Scientist: The target is a DUF5659 domain-containing protein from the Microgenomates group. Its site combines a strand near the N-terminus, a helix and adjoining loops, and the binder is a nanobody.

Target: MEDQDKNYKTSDFCLAAYLLAKNVPLTGTDREGGNRVTFLYQSSDELSLLISEYFQMQAVIEPMAFFAAQKRLKQIIYQK

Starting nanobody: QVQLVESGGGLVQTGGSLRLSCAASGRTFGLFTVGWFRQAPGKEREFVSSIEVYEGRTFYANSVKGRFTISRDNAKNTVYLQMNSLKAEDTAVYYCAAARKPYSVNTDPSDYDYWGQGTQVTVSS

In silico complex, binder last:
């Protein structure tokens, strides 16, 4: 857990699906402190740019790719 | 290409309060974290507090938890550090710093890309 100081974490499902659709690999998940899933990513310049575009309403993604990413992310969260 | 200007430092008695400001200007797009560090004479710069620009999560060094509160005014590109219940050991030059690296907890000074010039906080009896 201490080594995660150099990682990005978010519980924003929409952001996580966007990143997956942009082929940014999820490095892990965490349910620490409750039922909310936290998504973990290795920091990079690409990650920094994508997150900035997302929060400044400049993100662009093909709609079916985003929909597929959401479905894939849900499979990851609810592992069978 | 990013300029950080601290203000609000000064002399205050033990138990008193101060509010520091850090105004950011220039190419601020893509900044992820704004942090406060402090350095007392003869000591290394130490992490005080930080705030994530986008998600608003806050972090504190154990020595200041419960006494200091960091906040951000997005409209003004300004971060504040409210310092309450000040102690002599809080005496230091306080530096505002900003990082483009997307780390959720960023306590390492070497990960910060931009630094202000510092503001003196002196706590006396």
């Amino acid at each position: 857990m201490e080594d995660q100081d150099k990682n990005y974490k978010t519980s924003d499902f929409c952001l996580a699906a966007y990143l997956l659709a942009k082929n940014v690999p999820l490095t892990g998940t965490d349910r620490e402190g409750g039922n909310r899933v936290t998504f973990l990513y290795q920091s990079s310049d690409e990650l920094s740019l994508l997150i900035s575009e997302y929060f400044q309403m400049q993100a662009v993604i093909e709609p079916m790719a985003f929909f597929a990413a959401q479905k894939r992310l849900k499979q990851i969260i609810y592992q069978k | 290409q990013v300029q950080l200007v601290e203000s609000g430092g000064g002399l205050v008695q033990t138990g008193g309060s101060l509010r520091l400001s850090c105004a950011a200007s220039g190419r601020t797009f893509g900044l992820f974290t704004v942090g406060w560090f402090r350095q007392a004479p003869g000591k290394e710069r130490e992490f005080v507090s930080s705030i994530e620009v986008y998600e608003g999560r806050t972090f504190y060094a154990n020595s200041v938890k419960g006494r200091f509160t960091i906040s951000r005014d997005n409209a003004k590109n300004t971060v504040y550090l409210q310092m309450n219940s000040l102690k002599a050991e809080d005496t230091a030059v306080y530096y505002c710093a900003a990082a483009r690296k997307p780390y959720s907890v960023n306590t390492d000074p070497s990960d910060y890309d931009y630094w202000g010039q510092g503001t003196q906080v002196t706590v006396s009896s």

Colleague: Structures and outcomes alike are computed rather than measured, so every verdict on binding is a prediction from a modelled interface. Numbering runs sequentially along each chain, not by an antibody scheme.

Scientist: The first trial is R57K/Y103V/S104A. The binder's Arg57, in CDR2, and Ser104, in CDR3, hydrogen-bond to the backbone of target Lys9. Ser104 also pairs backbones with target Asn7, while Tyr103 rests against target Lys6 and Ser43. What happens?

Colleague: Predicted affinity falls. No reliable pose emerges, and the three swaps' effects cannot be separated.

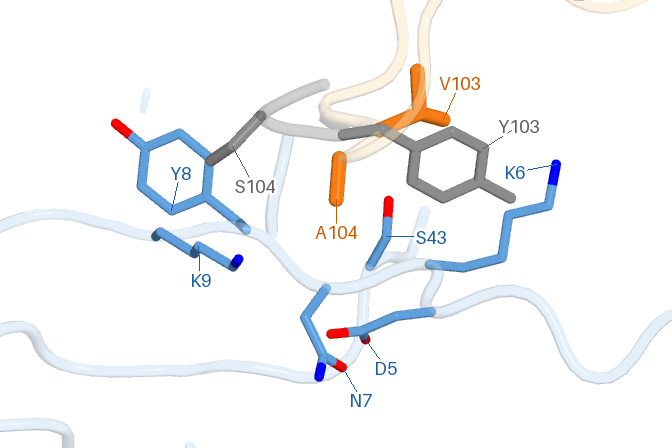
S104A and Y103V near target Asp5 to Lys9 and Ser43, with old side chains gray, new ones orange and target residues blue. Throughout, dashed lines are the polar contacts of just the one model drawn; the text goes by what most predictions agree on, which may be fewer bonds.

Scientist: In CDR2, Glu55 hydrogen-bonds to target Tyr8 and Thr10 and touches Phe55. What about E55I?

Colleague: Predicted binding is weaker. The placement is uncertain, but isoleucine's side chain cannot hydrogen-bond, a likely cost.

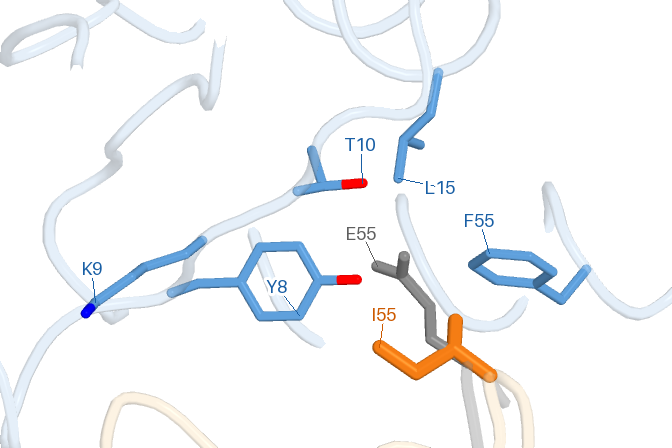
E55I overlaid on the earlier pose, near target Tyr8, Thr10 and Phe55.

Scientist: And D108W, where CDR3's Asp108 forms a salt bridge with target Lys6?

Colleague: The modelled interface deteriorates, leaving no dependable contacts. Lost charge or added bulk could be responsible.

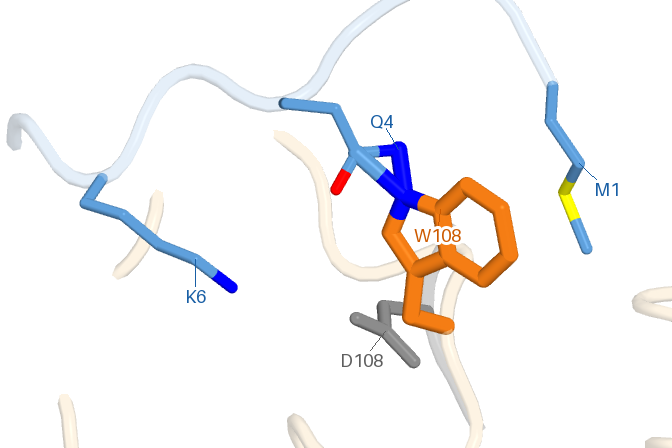
D108W near target Met1, Gln4 and Lys6.

Scientist: Pro102 in CDR3 nestles against target Ser43, Leu47 and Ser48. How does P102F fare?

Colleague: Predicted affinity is lower. The pose is unresolved, though a large ring may not fit at the start of the target helix.

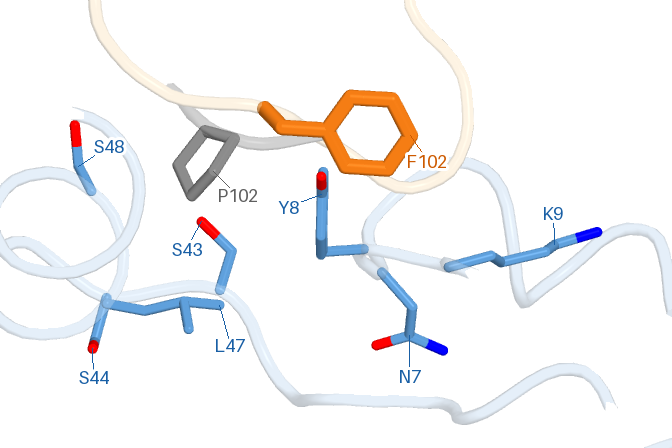
P102F overlaid on the earlier pose, near target Ser43, Leu47 and Ser48.

Scientist: Next is Y103S/T107S/D111G, all in CDR3. Tyr103 touches target Lys6 and Ser43, Thr107 has no stable partner, and Asp111 forms a salt bridge with that same lysine.

Colleague: It is predicted to bind more weakly, with no clear placement. Removing both a ring and a charge beside target Lys6 plausibly hurts.

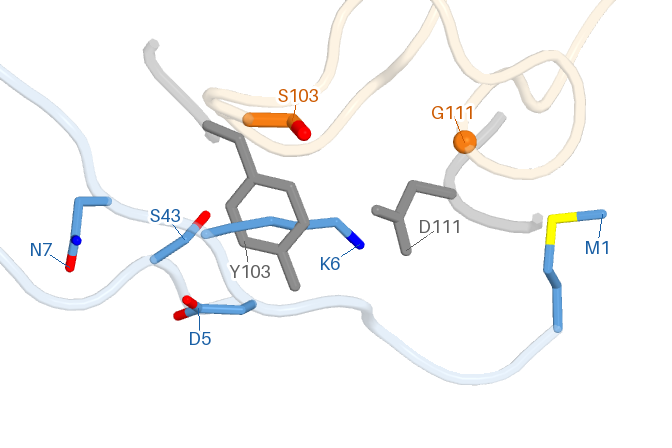
Y103S and D111G near target Lys6 and Ser43.

Scientist: What does F32M do? Phe32, in CDR1, lies against target Tyr8 and Ile51.

Colleague: Predicted affinity rises, and this becomes the working design. Met32 contacts target Ser48 and Ile51; its flexible, nonpolar chain may fit the helix better than a rigid ring.

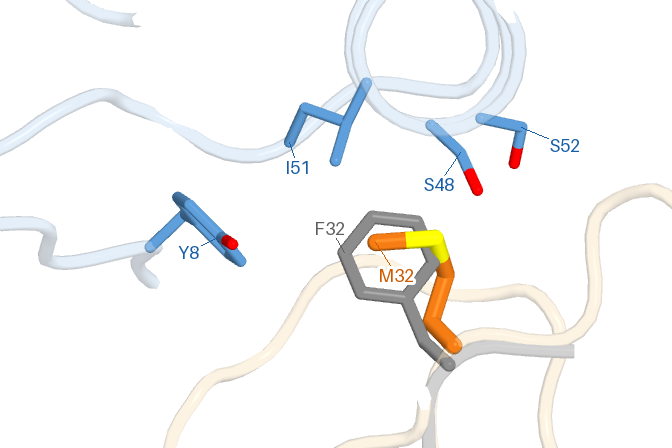
F32M near target Tyr8, Ser48 and Ile51.

Scientist: Then R100K/P102L. In CDR3, Arg100's backbone hydrogen-bonds to target Ser48, which Pro102 also touches.

Colleague: Predicted binding is weaker than the working design's. There is no trustworthy pose, but lysine retains the backbone groups, so I suspect leucine's bulk.

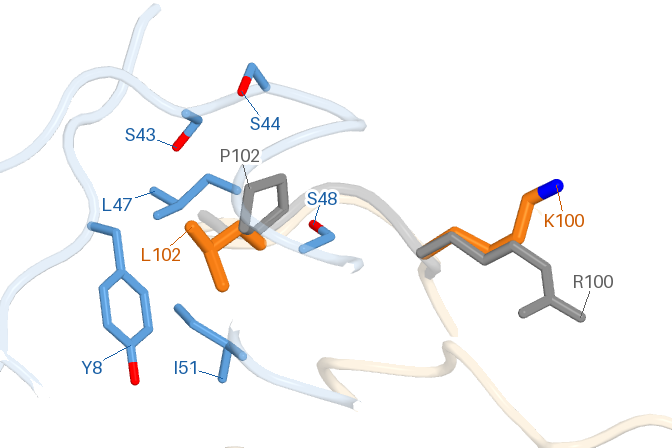
R100K and P102L near target Ser43, Leu47 and Ser48.

Scientist: What of Y103H/T107P/D111R? Tyr103 and Asp111 both engage target Lys6, and Thr107 grazes target Asp3.

Colleague: Predicted affinity falls sharply, and the contacts are uncertain. Arginine might repel target Lys6, though the altered ring or a proline-stiffened loop could also matter.

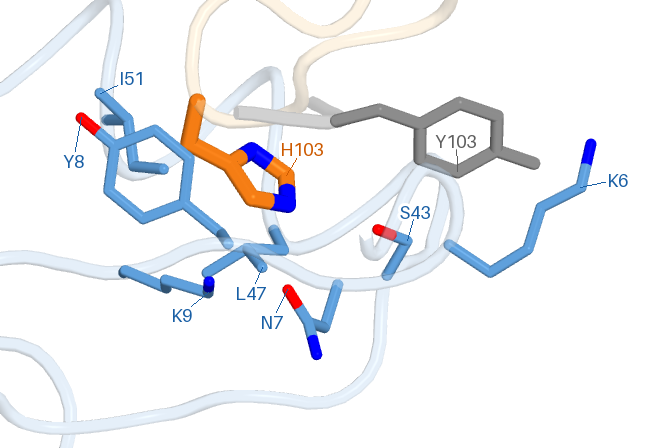
Y103H overlaid on the earlier pose, near target Lys6 and Ser43.

Scientist: Consider M32N/R57N/V105T. Met32 touches target Ser48 and Ile51, Arg57 bonds to target Lys9's backbone, and CDR3's Val105 brushes target Asp3 to Asp5.

Colleague: The modelled interface deteriorates. Asn32 hydrogen-bonds to target Ser48 but leaves Ile51, Asn57 has no lasting contact, and Thr105 skims target Glu2 and Asn7. New bonds, including one from binder Gly30 to target Ser48, apparently don't repay the losses.

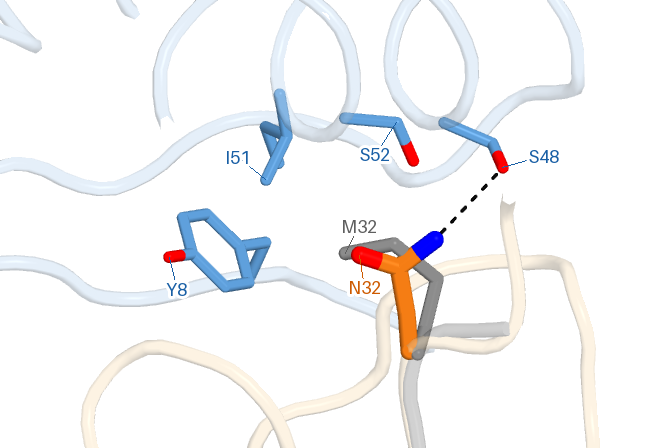
M32N near target Ser48 and Ile51.

Scientist: And F29R/E55H/P102L? CDR1's Phe29 covers target Ser52, Glu53, Gln56 and Gln58. Glu55 bonds to target Tyr8 and Thr10, and Pro102 meets the start of the helix.

Colleague: Predicted binding is much weaker. With no settled pose, I can only infer that disturbing three contact patches together is costly.

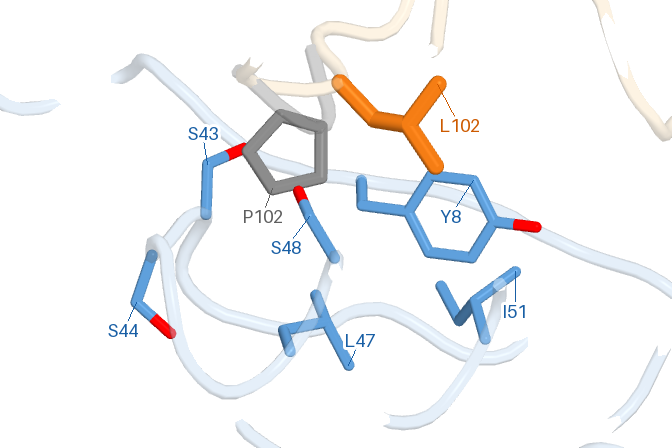
P102L near target Ser43, Leu47 and Ser48.

Scientist: Tyr54 in CDR2 leans on target Ser52, Phe55 and Gln56, hydrogen-bonding to the glutamine. What follows from Y54W?

Colleague: Predicted affinity is far lower, and the binder cannot be placed reliably. Tryptophan is larger and lacks the hydroxyl; either difference might explain it.

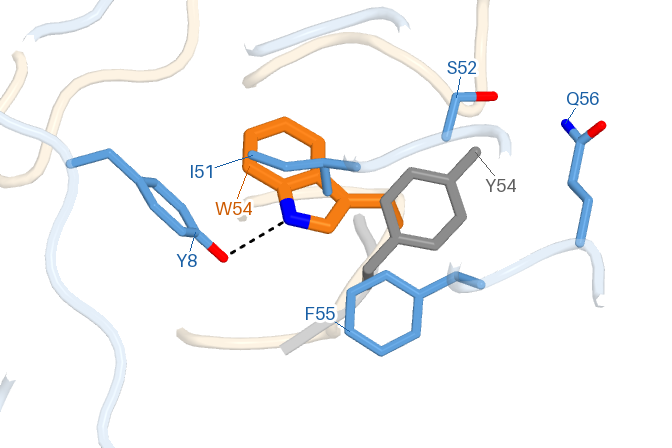
Y54W near target Ser52, Phe55 and Gln56.

Scientist: Now T33V/K101L/P102A. Neither CDR1's Thr33 nor CDR3's Lys101 holds a contact, while Pro102 touches target Ser43, Leu47 and Ser48.

Colleague: This is predicted to bind more tightly, so all three swaps join the working design. Val33 stays unengaged, Leu101 lies against target Ser44 and Asp45, and Ala102 touches target Tyr8 while its backbone bonds to Ser43. Binder Phe29 and Gly30 gain helix contacts, though Ser104 loses its bond to target Lys9. Alanine may let the loop settle as leucine adds packing, but neither is tested alone.

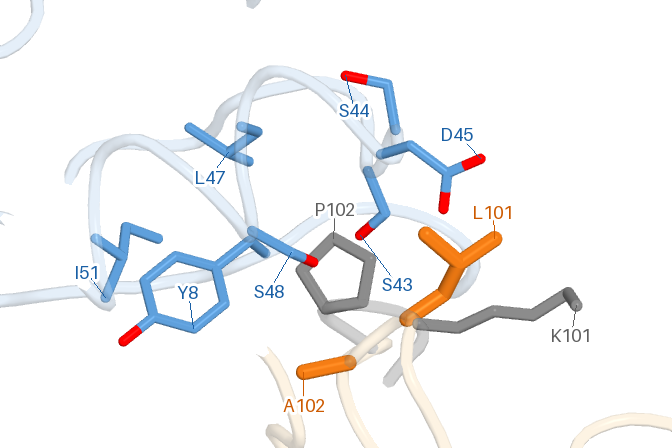
K101L and P102A near target Tyr8, Ser43, Ser44 and Asp45.

Scientist: Glu55 still bonds to target Tyr8 and Thr10 but now sits near target Asp12, another negative charge. Tyr103 still meets target Lys6 and Ser43. What about E55Q/Y103S?

Colleague: The modelled interface deteriorates greatly, with no credible pose. Any relief of repulsion seems outweighed by losing the ring, the carboxylate or both.

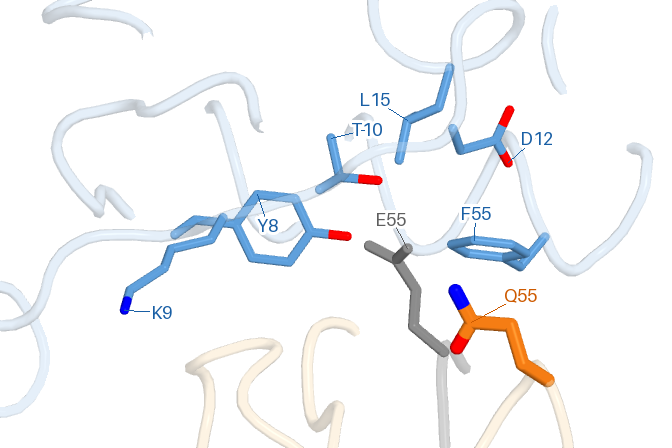
E55Q near target Tyr8, Thr10 and Asp12.

Scientist: How about V105T/D108E? Val105 only grazes target Asp5, and Asp108 by now has no regular partner.

Colleague: Predicted affinity is higher, and both swaps are kept. Neither new residue contacts the target consistently, so the contacts don't explain the gain.

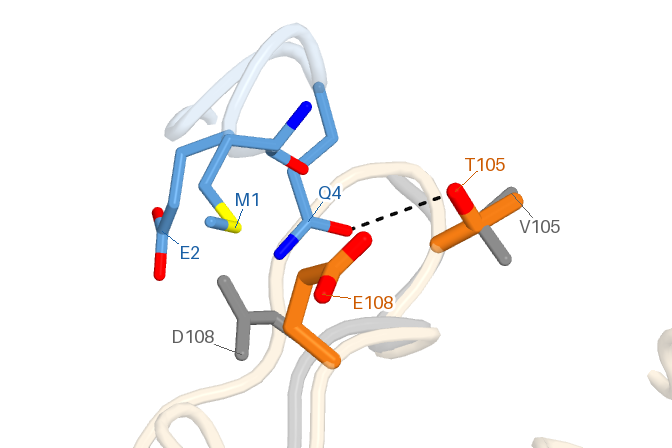
V105T and D108E with target Met1, Glu2 and Gln4.

Scientist: And Y103N alone, replacing the ring against target Lys6 and Ser43?

Colleague: It is predicted to bind far more weakly. Asn103 keeps target Lys6 but loses Ser43, and CDR1 sheds contacts despite gains at binder Ala102 and Ser104. The ring probably helps seat the whole binder.

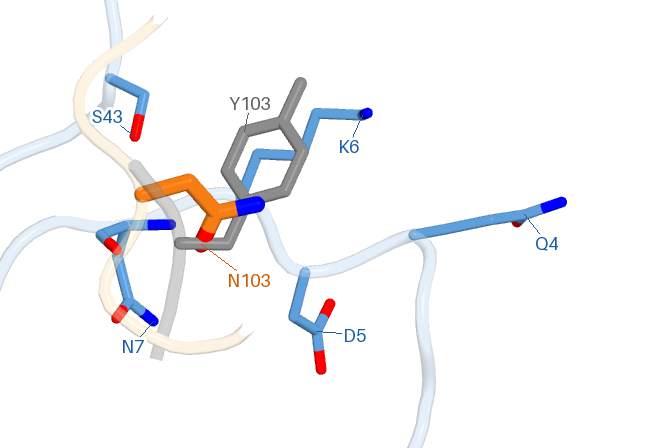
Y103N near target Lys6 and Ser43.

Scientist: Met32 now touches target Tyr8, Ser48 and Ile51. What does M32I give?

Colleague: Predicted affinity falls. Ile32 keeps the helix contacts but misses target Tyr8, and hydrogen bonds vanish from binder Tyr54 to target Ser52 and binder Ser104 to target Asn7. A shorter, branched chain may span helix and strand less well.

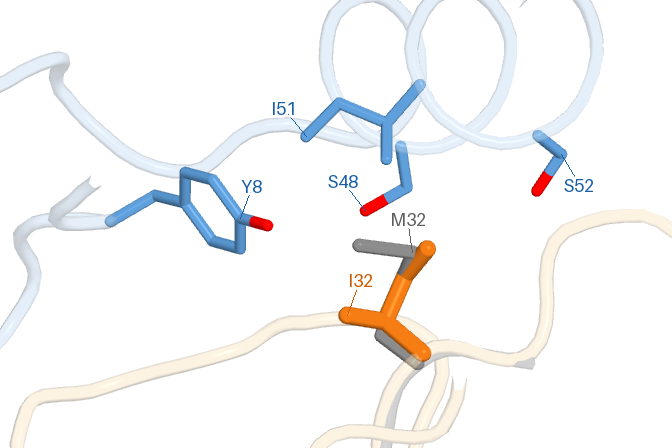
M32I near target Tyr8, Ser48 and Ile51.

Scientist: Which design comes out best overall?

Colleague: The one carrying F32M/T33V/K101L/P102A/V105T/D108E. Its predicted binding is much stronger than the starting design's, with moderate confidence in the modelled interface.

Its sequence: QVQLVESGGGLVQTGGSLRLSCAASGRTFGLMVVGWFRQAPGKEREFVSSIEVYEGRTFYANSVKGRFTISRDNAKNTVYLQMNSLKAEDTAVYYCAAARLAYSTNTEPSDYDYWGQGTQVTVSS

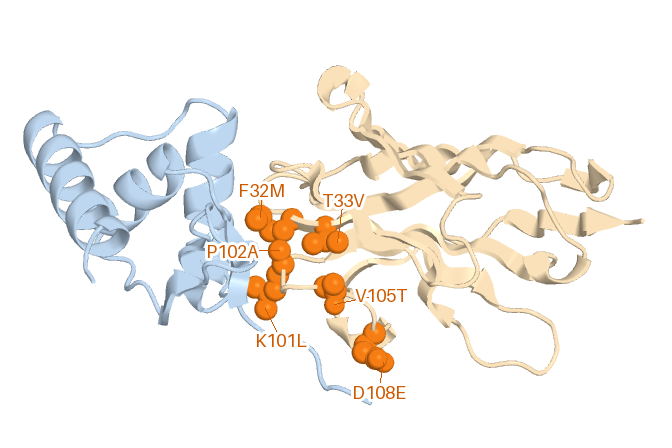
The final complex, with the target pale blue, the binder pale orange and side chains that differ from the start as orange spheres.

Scientist: So what does this target want from a binder?

Colleague: The predictions favor gripping helix and strand together. Along the helix, that means the binder's aromatic Phe29 and Tyr54, with flexible, nonpolar Met32 reaching across to target Tyr8. At the helix's start, they favor Leu101 with small Ala102, supported only in combination with Val33, while Arg100 pairs with target Asp45.

Along the strand, they favor hydrogen bonds from binder Glu55, Arg57 and the Ser104 backbone, with Tyr103's ring and Asp111's negative charge beside target Lys6.

Single swaps argue against isoleucine at binder position 32 or 55, tryptophan at 54 or 108, phenylalanine at 102 and asparagine at 103. Arginine at 29 or 111 and leucine at 102 also look unfavorable, though only grouped swaps suggest it.